How does a small helical protein hold on to a surface made of loops and short strands? Exposed backbone needs hydrogen-bond partners, nonpolar side chains need shelter from water, and charged groups are costly to bury. The target here is a DUF4280 domain-containing protein from an Acidobacteriota bacterium, and the binder is a 75-residue minibinder. Every structure and outcome below reflects a computer model's picture of the interface, with nothing measured at the bench.

Target sequence: MGNFLLNTGSIIMCPHGGLVSHSSTTWTTYRISGRPPMLQTDLYMVSGCPFPSPCTSVQWVTGSTMLVVKGIPVLTVASVGISSSASMIPNGPAIISSTQLGESEPDSFTSINE

Starting binder: SSIAEAKKVIAEAEALGLGGDDDPDMDDVEVLPNAKEKMAKQIAKNARKAIKKKNKPRSRRVIREGKKLLKKILA

The predicted pose of the binder on its target:
Amino acid sequence: MGNFLLNTGSIIMCPHGGLVSHSSTTWTTYRISGRPPMLQTDLYMVSGCPFPSPCTSVQWVTGSTMLVVKGIPVLTVASVGISSSASMIPNGPAIISSTQLGESEPDSFTSINE
Amino acid sequence: SSIAEAKKVIAEAEALGLGGDDDPDMDDVEVLPNAKEKMAKQIAKNARKAIKKKNKPRSRRVIREGKKLLKKILA
């Protein structure tokens, strides 16, 4: 069993149901299932968190140990991300709900066993 | 070797009509040197699954992606 790579179609949430948005900070021509990759150092913001001190951002502690884009690890389903409030107080781990497509994962996919 | 196995399975998939157009533009992605054999194992595993699947367009995408990564390993 391998760990799926994340692309811009991946769904990531905070532990309280807030939705993580992704903004690329590195231009690349590499595509995973037709979409740009999610990289460890990209911008990840949380919106819609109902917690009293709501999650506003995610920072990724780990990325792929096998695949990099311009020296930056690609995120995988096994990557560890920390969802934090605006005061940078950790509120729990980022939750990866879908890896490469938002609805039903196709039976063809790219995965990396880490 | 895992790299030889990946080459064999990719060639098998292409012989079955799952090959697609090569995409020459993969300048930005690299497989880390200490992960080449492990990546090759994954490429072969994904390719075997694609050979078994009924959904040909998705299988072709898996083979195309595997072929691109294999080229990076071999470069």

Target residues are always identified as the target's; all others belong to the binder. Each mutant is made from, and compared with, the current lead, which is initially the starting binder.

What happens when N46T in helix 2 is combined with V62E in helix 3? The mutant is far less likely to bind, by the model, and is set aside. N46 donates a hydrogen bond to the backbone of target S111, and V62 rests against target S108 and F109. The mutant cannot be placed reliably, so its contacts are unknown. A shortened polar side chain or a charge beside an aromatic ring could each be responsible.

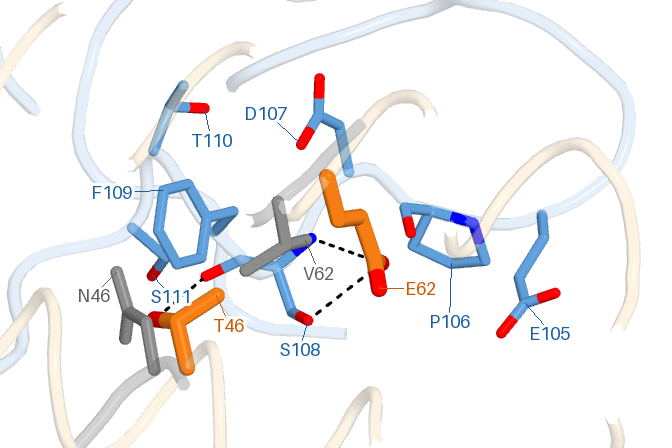
N46T and V62E near target S108, F109 and S111, with old side chains gray, new ones orange and target residues blue. Only one of the repeated predictions is pictured each time, with dashes for its possible hydrogen bonds; only those that persist from model to model count as bonds in the text.

How do the loop replacements D25A and E30M fare? Predicted binding is about the same, and the lead stands. Alanine gives up the hydrogen bond from D25 to target T29, although the backbone of M26 now bonds to that residue. M30 keeps the backbone pairing with target V68 and adds side-chain packing there. These gains and losses may cancel.

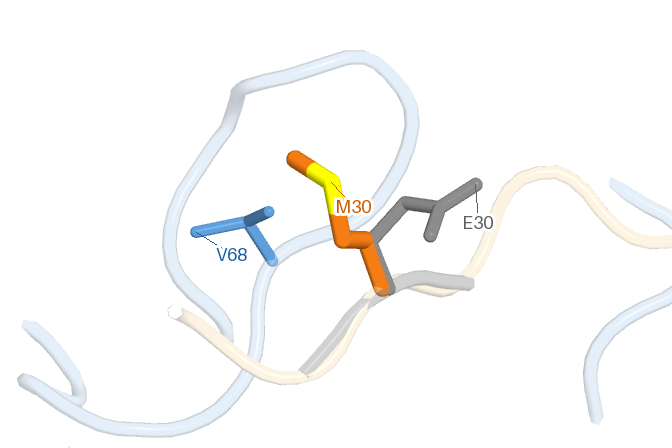
E30M beside target V68.

What does V29A do in the same loop? It is expected to reduce affinity and is dropped. Valine nestles among target Y30, L67 and V69, whereas alanine reaches only target Y30. A methyl group is probably too small to cover this hydrophobic patch.

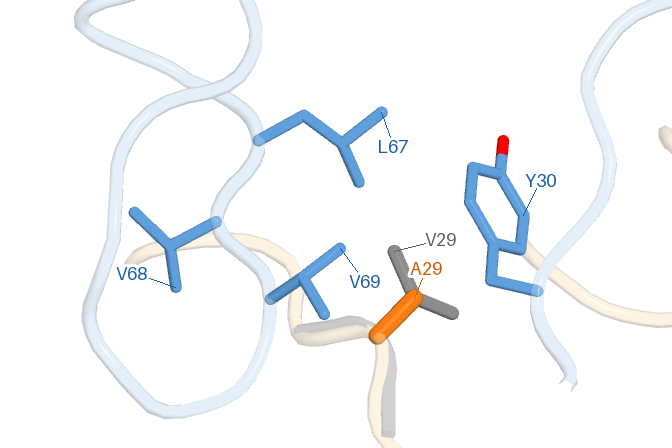
V29A with target Y30, L67 and V69.

And V29L? This replacement is predicted to boost binding, and the mutant becomes the current lead. Leucine lies against target Y30 and L67 but lacks valine's contact with target V69. The benefit may therefore come from a closer fit of the longer side chain, though the contacts alone do not establish that.

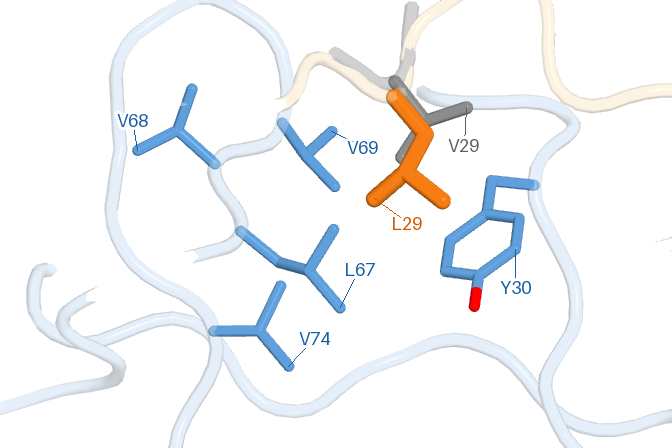
V29L with target Y30, L67 and V69.

What follows from P24V and L32P, both in the loop? By the model, binding becomes less likely, so neither is kept. Position 24 has no lasting contact either way. L32 touches target T65, M66 and V68 and pairs with the backbone of target M66, while P32 retains only packing against that methionine. Proline has no amide hydrogen to donate, making it the likelier culprit.

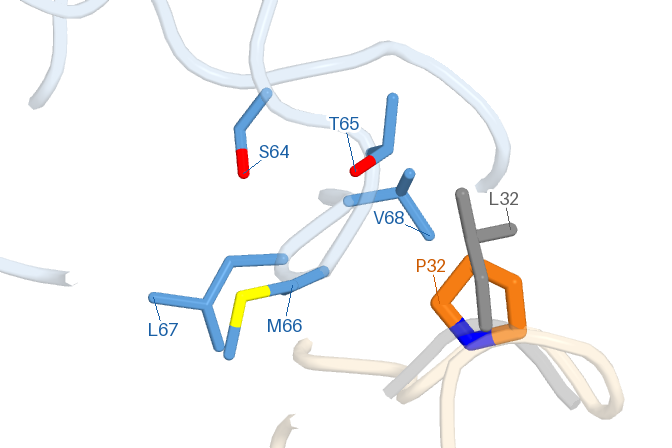
L32P beside target T65, M66 and V68.

Does A15E in helix 1, together with Q42H in helix 2, make a difference? Expected affinity hardly moves, and the lead is unchanged. Position 15 stays off the interface. Q42 only grazes target S111 and N113, whereas histidine lies against target M66, I112 and N113 and bonds to the backbone of the last. The added contact brings this pair no net advantage.

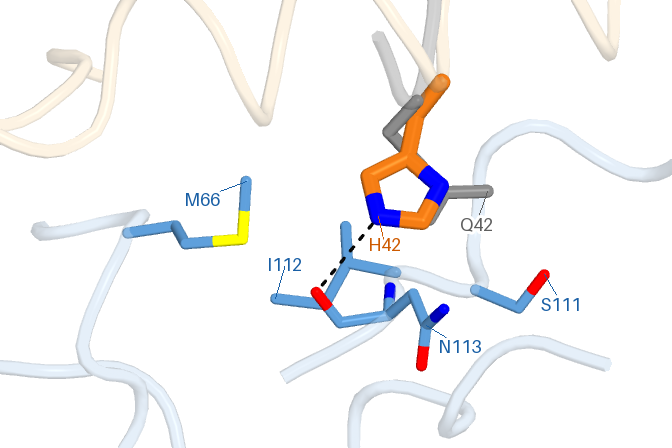
Q42H among target M66, I112 and N113.

How about N46H in helix 2 with R58N in helix 3? The model finds this mutant about as likely to bind as the lead, which stays. In the current pose N46 leans on target F109, and histidine does likewise. N58 gives up arginine's packing against target D107 and merely brushes that acidic loop, suggesting that the long side chain is dispensable here.

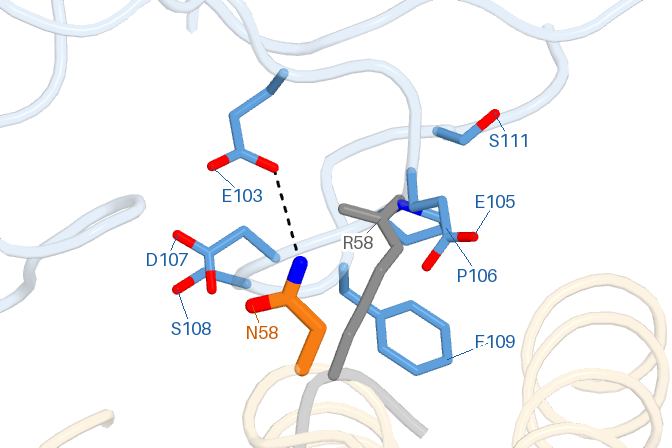
R58N near target E103, E105, P106 and D107.

What is the effect of E30K and K56I, in separate loops? The pair is predicted to diminish binding and is discarded. K30 preserves the backbone pairing with target V68, and position 56 makes no stable contact before or after. Nearby, D25 and M26 lose their hold on target T29 and Y30, although D28 gains a salt bridge to target K70. The charge reversal may rearrange the loop, but it is not tested alone.

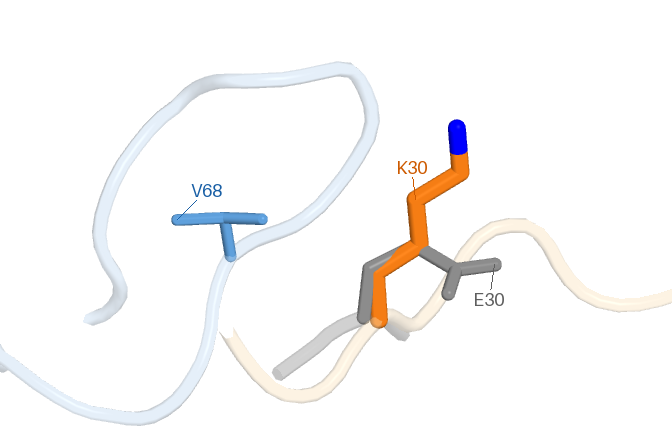
E30K beside target V68.

What if the loop carries L29I? Affinity is expected to fall, so leucine stays. Both isomers contact target Y30 and L67, but the hydrogen bond from D25 to target T29 disappears. Valine and isoleucine both branch next to the backbone and both trail leucine, which suggests that shape matters as well as size.

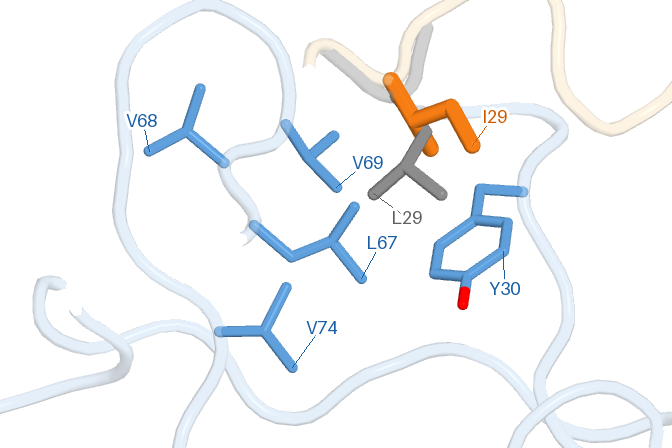
L29I with target Y30 and L67.

How does the binder respond to A47V in helix 2 and V62T in helix 3? It is more likely to bind, by the model, and both replacements enter the current lead. Position 47 remains out of contact. T62 settles against target F109, which V62 only skims in the previous lead. Q42 also gains a bond to the backbone of target S111, and K53 a salt bridge to target D107. The helices may sit better, though neither replacement can be credited individually.

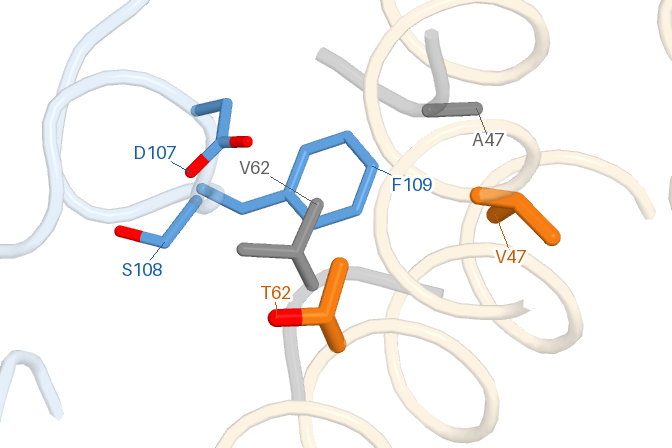
V62T and A47V, shown with target D107, S108 and F109.

What comes of D25P in the loop with K36R in helix 2? A large drop in affinity is expected, and the pair is rejected. D25 has only glancing contact with target T29 and Y30, P25 only with the former, and position 36 has none. Elsewhere, D28 changes partners, L29 leaves target L67, and L32 leaves target T65. Loosened hydrophobic packing may explain the loss.

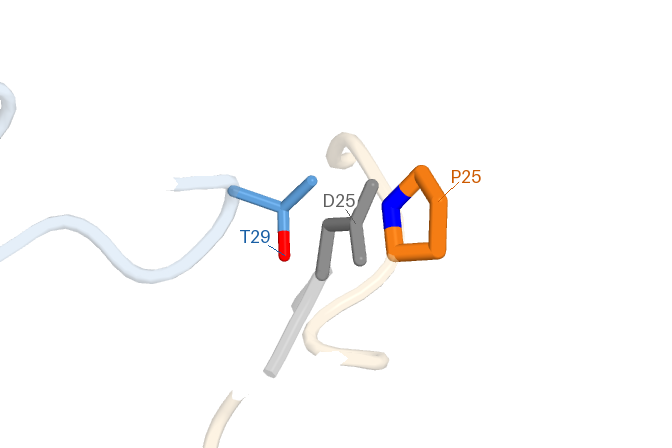
D25P near target T29.

What about K8A in helix 1 and N34E in helix 2? They are predicted to diminish binding sharply and are not retained. Neither position holds the target before or after, so direct contacts offer no explanation. M39 and Q42 both come away from target F109, hinting at an indirect effect on helix 2.

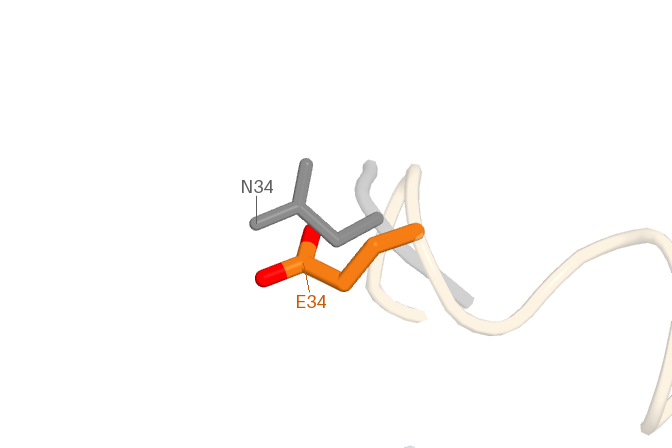
N34E, with no target residue close enough to be drawn.

Where do E30D in the loop and K38M in helix 2 leave the design? The model rates it much less likely to bind, and the lead stands. D30 still pairs with the backbone of target V68, but M38 scarcely reaches target M66, against which lysine packs. The binder shifts, separating N46 from target S108 and F109 and breaking the salt bridge between K53 and target D107. Either replacement could cause that movement.

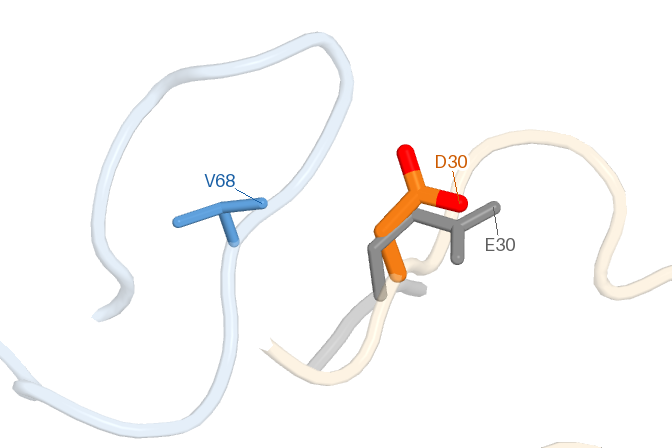
E30D beside target V68.

How do Q42R and N46L perform together in helix 2? They are expected to reduce affinity and are left behind. Q42 bonds to the backbone of target S111 and N113; arginine bonds to target S108 and S111 instead and loses contact with target I112. L46 still covers target D107 and F109 but cannot make asparagine's bond to the backbone of target S108. The K53 salt bridge also goes, so a disrupted polar network is a plausible cause.

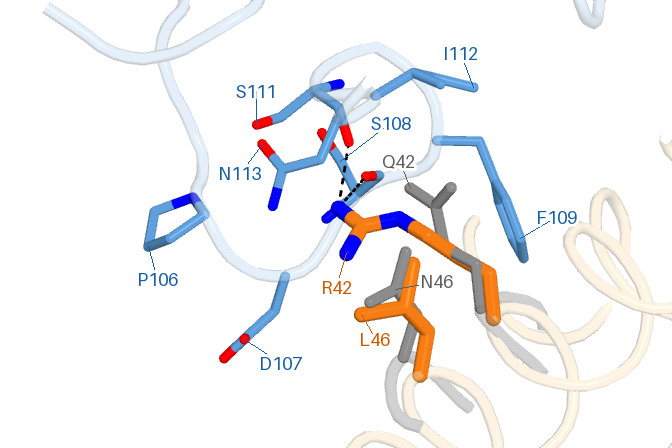
Q42R and N46L near target S108, F109, S111 and I112.

What does K49R do in helix 2? Although it preserves the charge, it makes binding far less likely, by the model, and lysine stays. K49 lightly touches target D107, while arginine finds no stable partner. M39 and Q42 again lose target F109, so the bulkier group may unseat the helix.

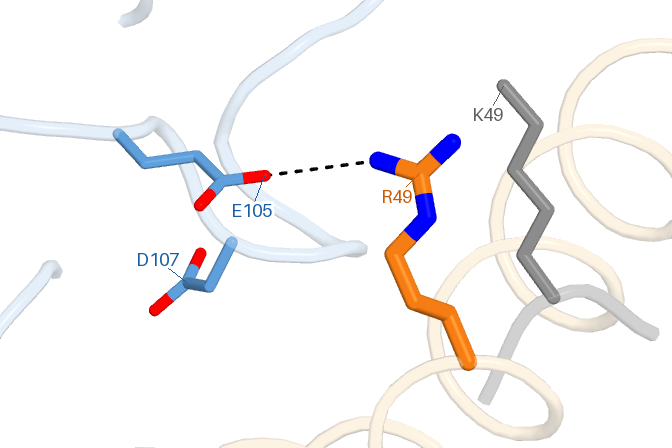
K49R near target E105 and D107.

What results from M39W in helix 2 and G66Y in helix 3? The pair is predicted to diminish binding greatly and is dropped. W39 keeps methionine's contacts with target M66, L67 and F109, adding target I112 and a bond to the backbone of target M66. Y66 presses on target F109, which glycine hardly reaches. However, Q42 and I43 lose that ring, and N46 loses its backbone partner. The large aromatics may crowd out their neighbors.

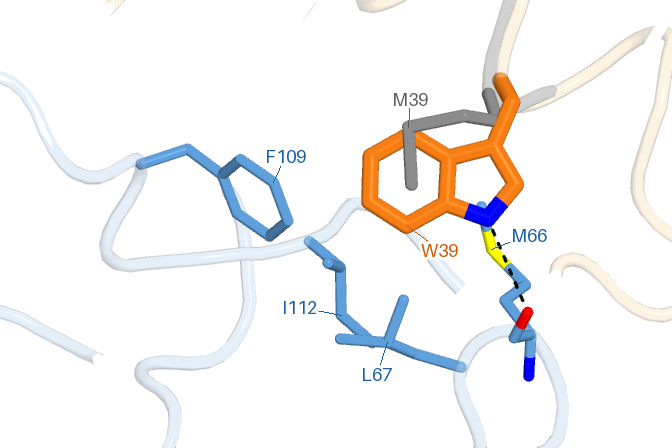
M39W among target M66, L67, F109 and I112.

How does V31W in the loop fare with K38N in helix 2? Expected affinity falls steeply, and the lead is retained. V31 sits at the fringe of target M66 and L67, and K38 rests on target M66. No trustworthy arrangement emerges for the mutant. Tryptophan may be too bulky or asparagine too short, but the two effects cannot be separated.

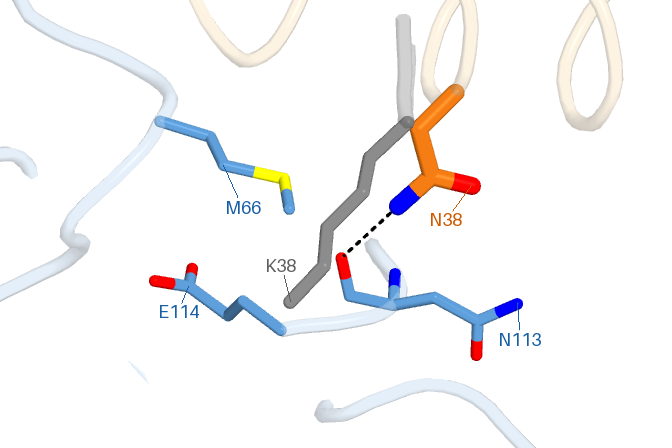
K38N near target M66, N113 and E114.

What happens when D25P is paired with K54G, in another loop? The combination is expected to enhance affinity and becomes the current lead. P25 gives up aspartate's faint contacts, and position 54 stays clear of the target. D27 now lies against target T29 and Y30, while D28 trades its bond to target T28 for one to target T29. Altered loop geometry may be responsible. Given the opposite result alongside K36R, the effect of D25P either depends on context or is outweighed by its partner.

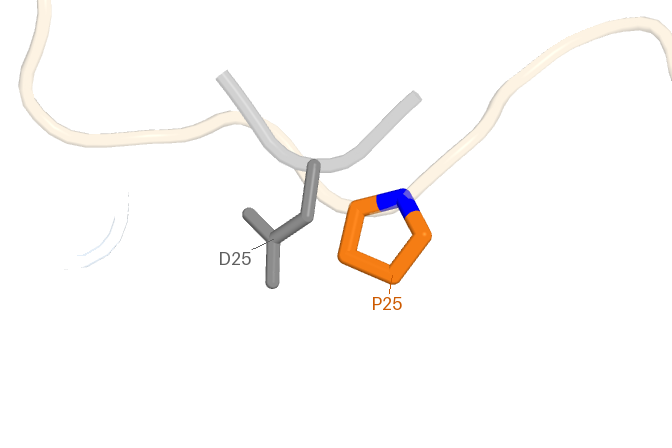
D25P, with the old binder laid onto the new pose and no target residue close enough to be drawn.

This lead is the best design overall, carrying D25P, V29L, A47V, K54G and V62T. It is far more likely to bind than the starting binder, by the model, and its interface is predicted with confidence.

Final binder: SSIAEAKKVIAEAEALGLGGDDDPPMDDLEVLPNAKEKMAKQIAKNVRKAIKKGNKPRSRRTIREGKKLLKKILA

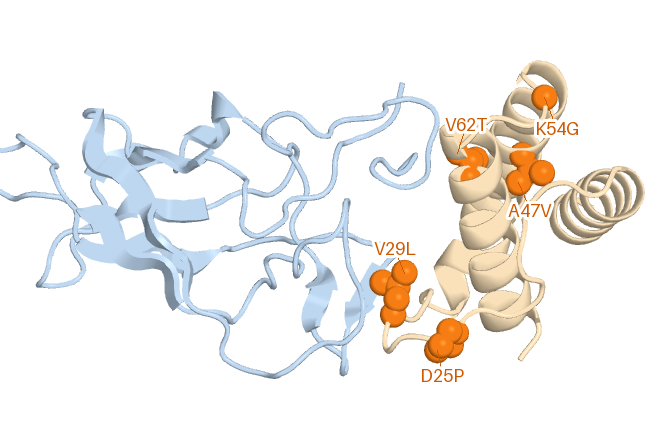
The whole final complex, with the target pale blue, the binder pale orange and side chains that differ from the start as orange spheres.

For this target, the predictions favor a loop that pairs with its exposed backbone and helices that surround its F109. In the loop, D28 hydrogen-bonds around target T29, positions 30 and 32 pair with target V68 and M66, and position 29 does best as leucine against target Y30 and L67. L32, A35, K38 and M39 cover target M66 with nonpolar carbon, while M39, I43, T62 and L69 help enclose target F109. Positions 42 and 46 suit moderately sized hydrogen-bonding side chains, and lysines at 49 and 53 suit target D107.

The predictions most clearly disfavor alanine or beta-branched residues at 29 and arginine at 49. Paired replacements also argue, less certainly, against proline at 32, glutamate at 62, large aromatics at 31, 39 and 66, and replacing K38. Extra contacts are no guarantee of better predicted binding, and positions that never touch the target can still matter.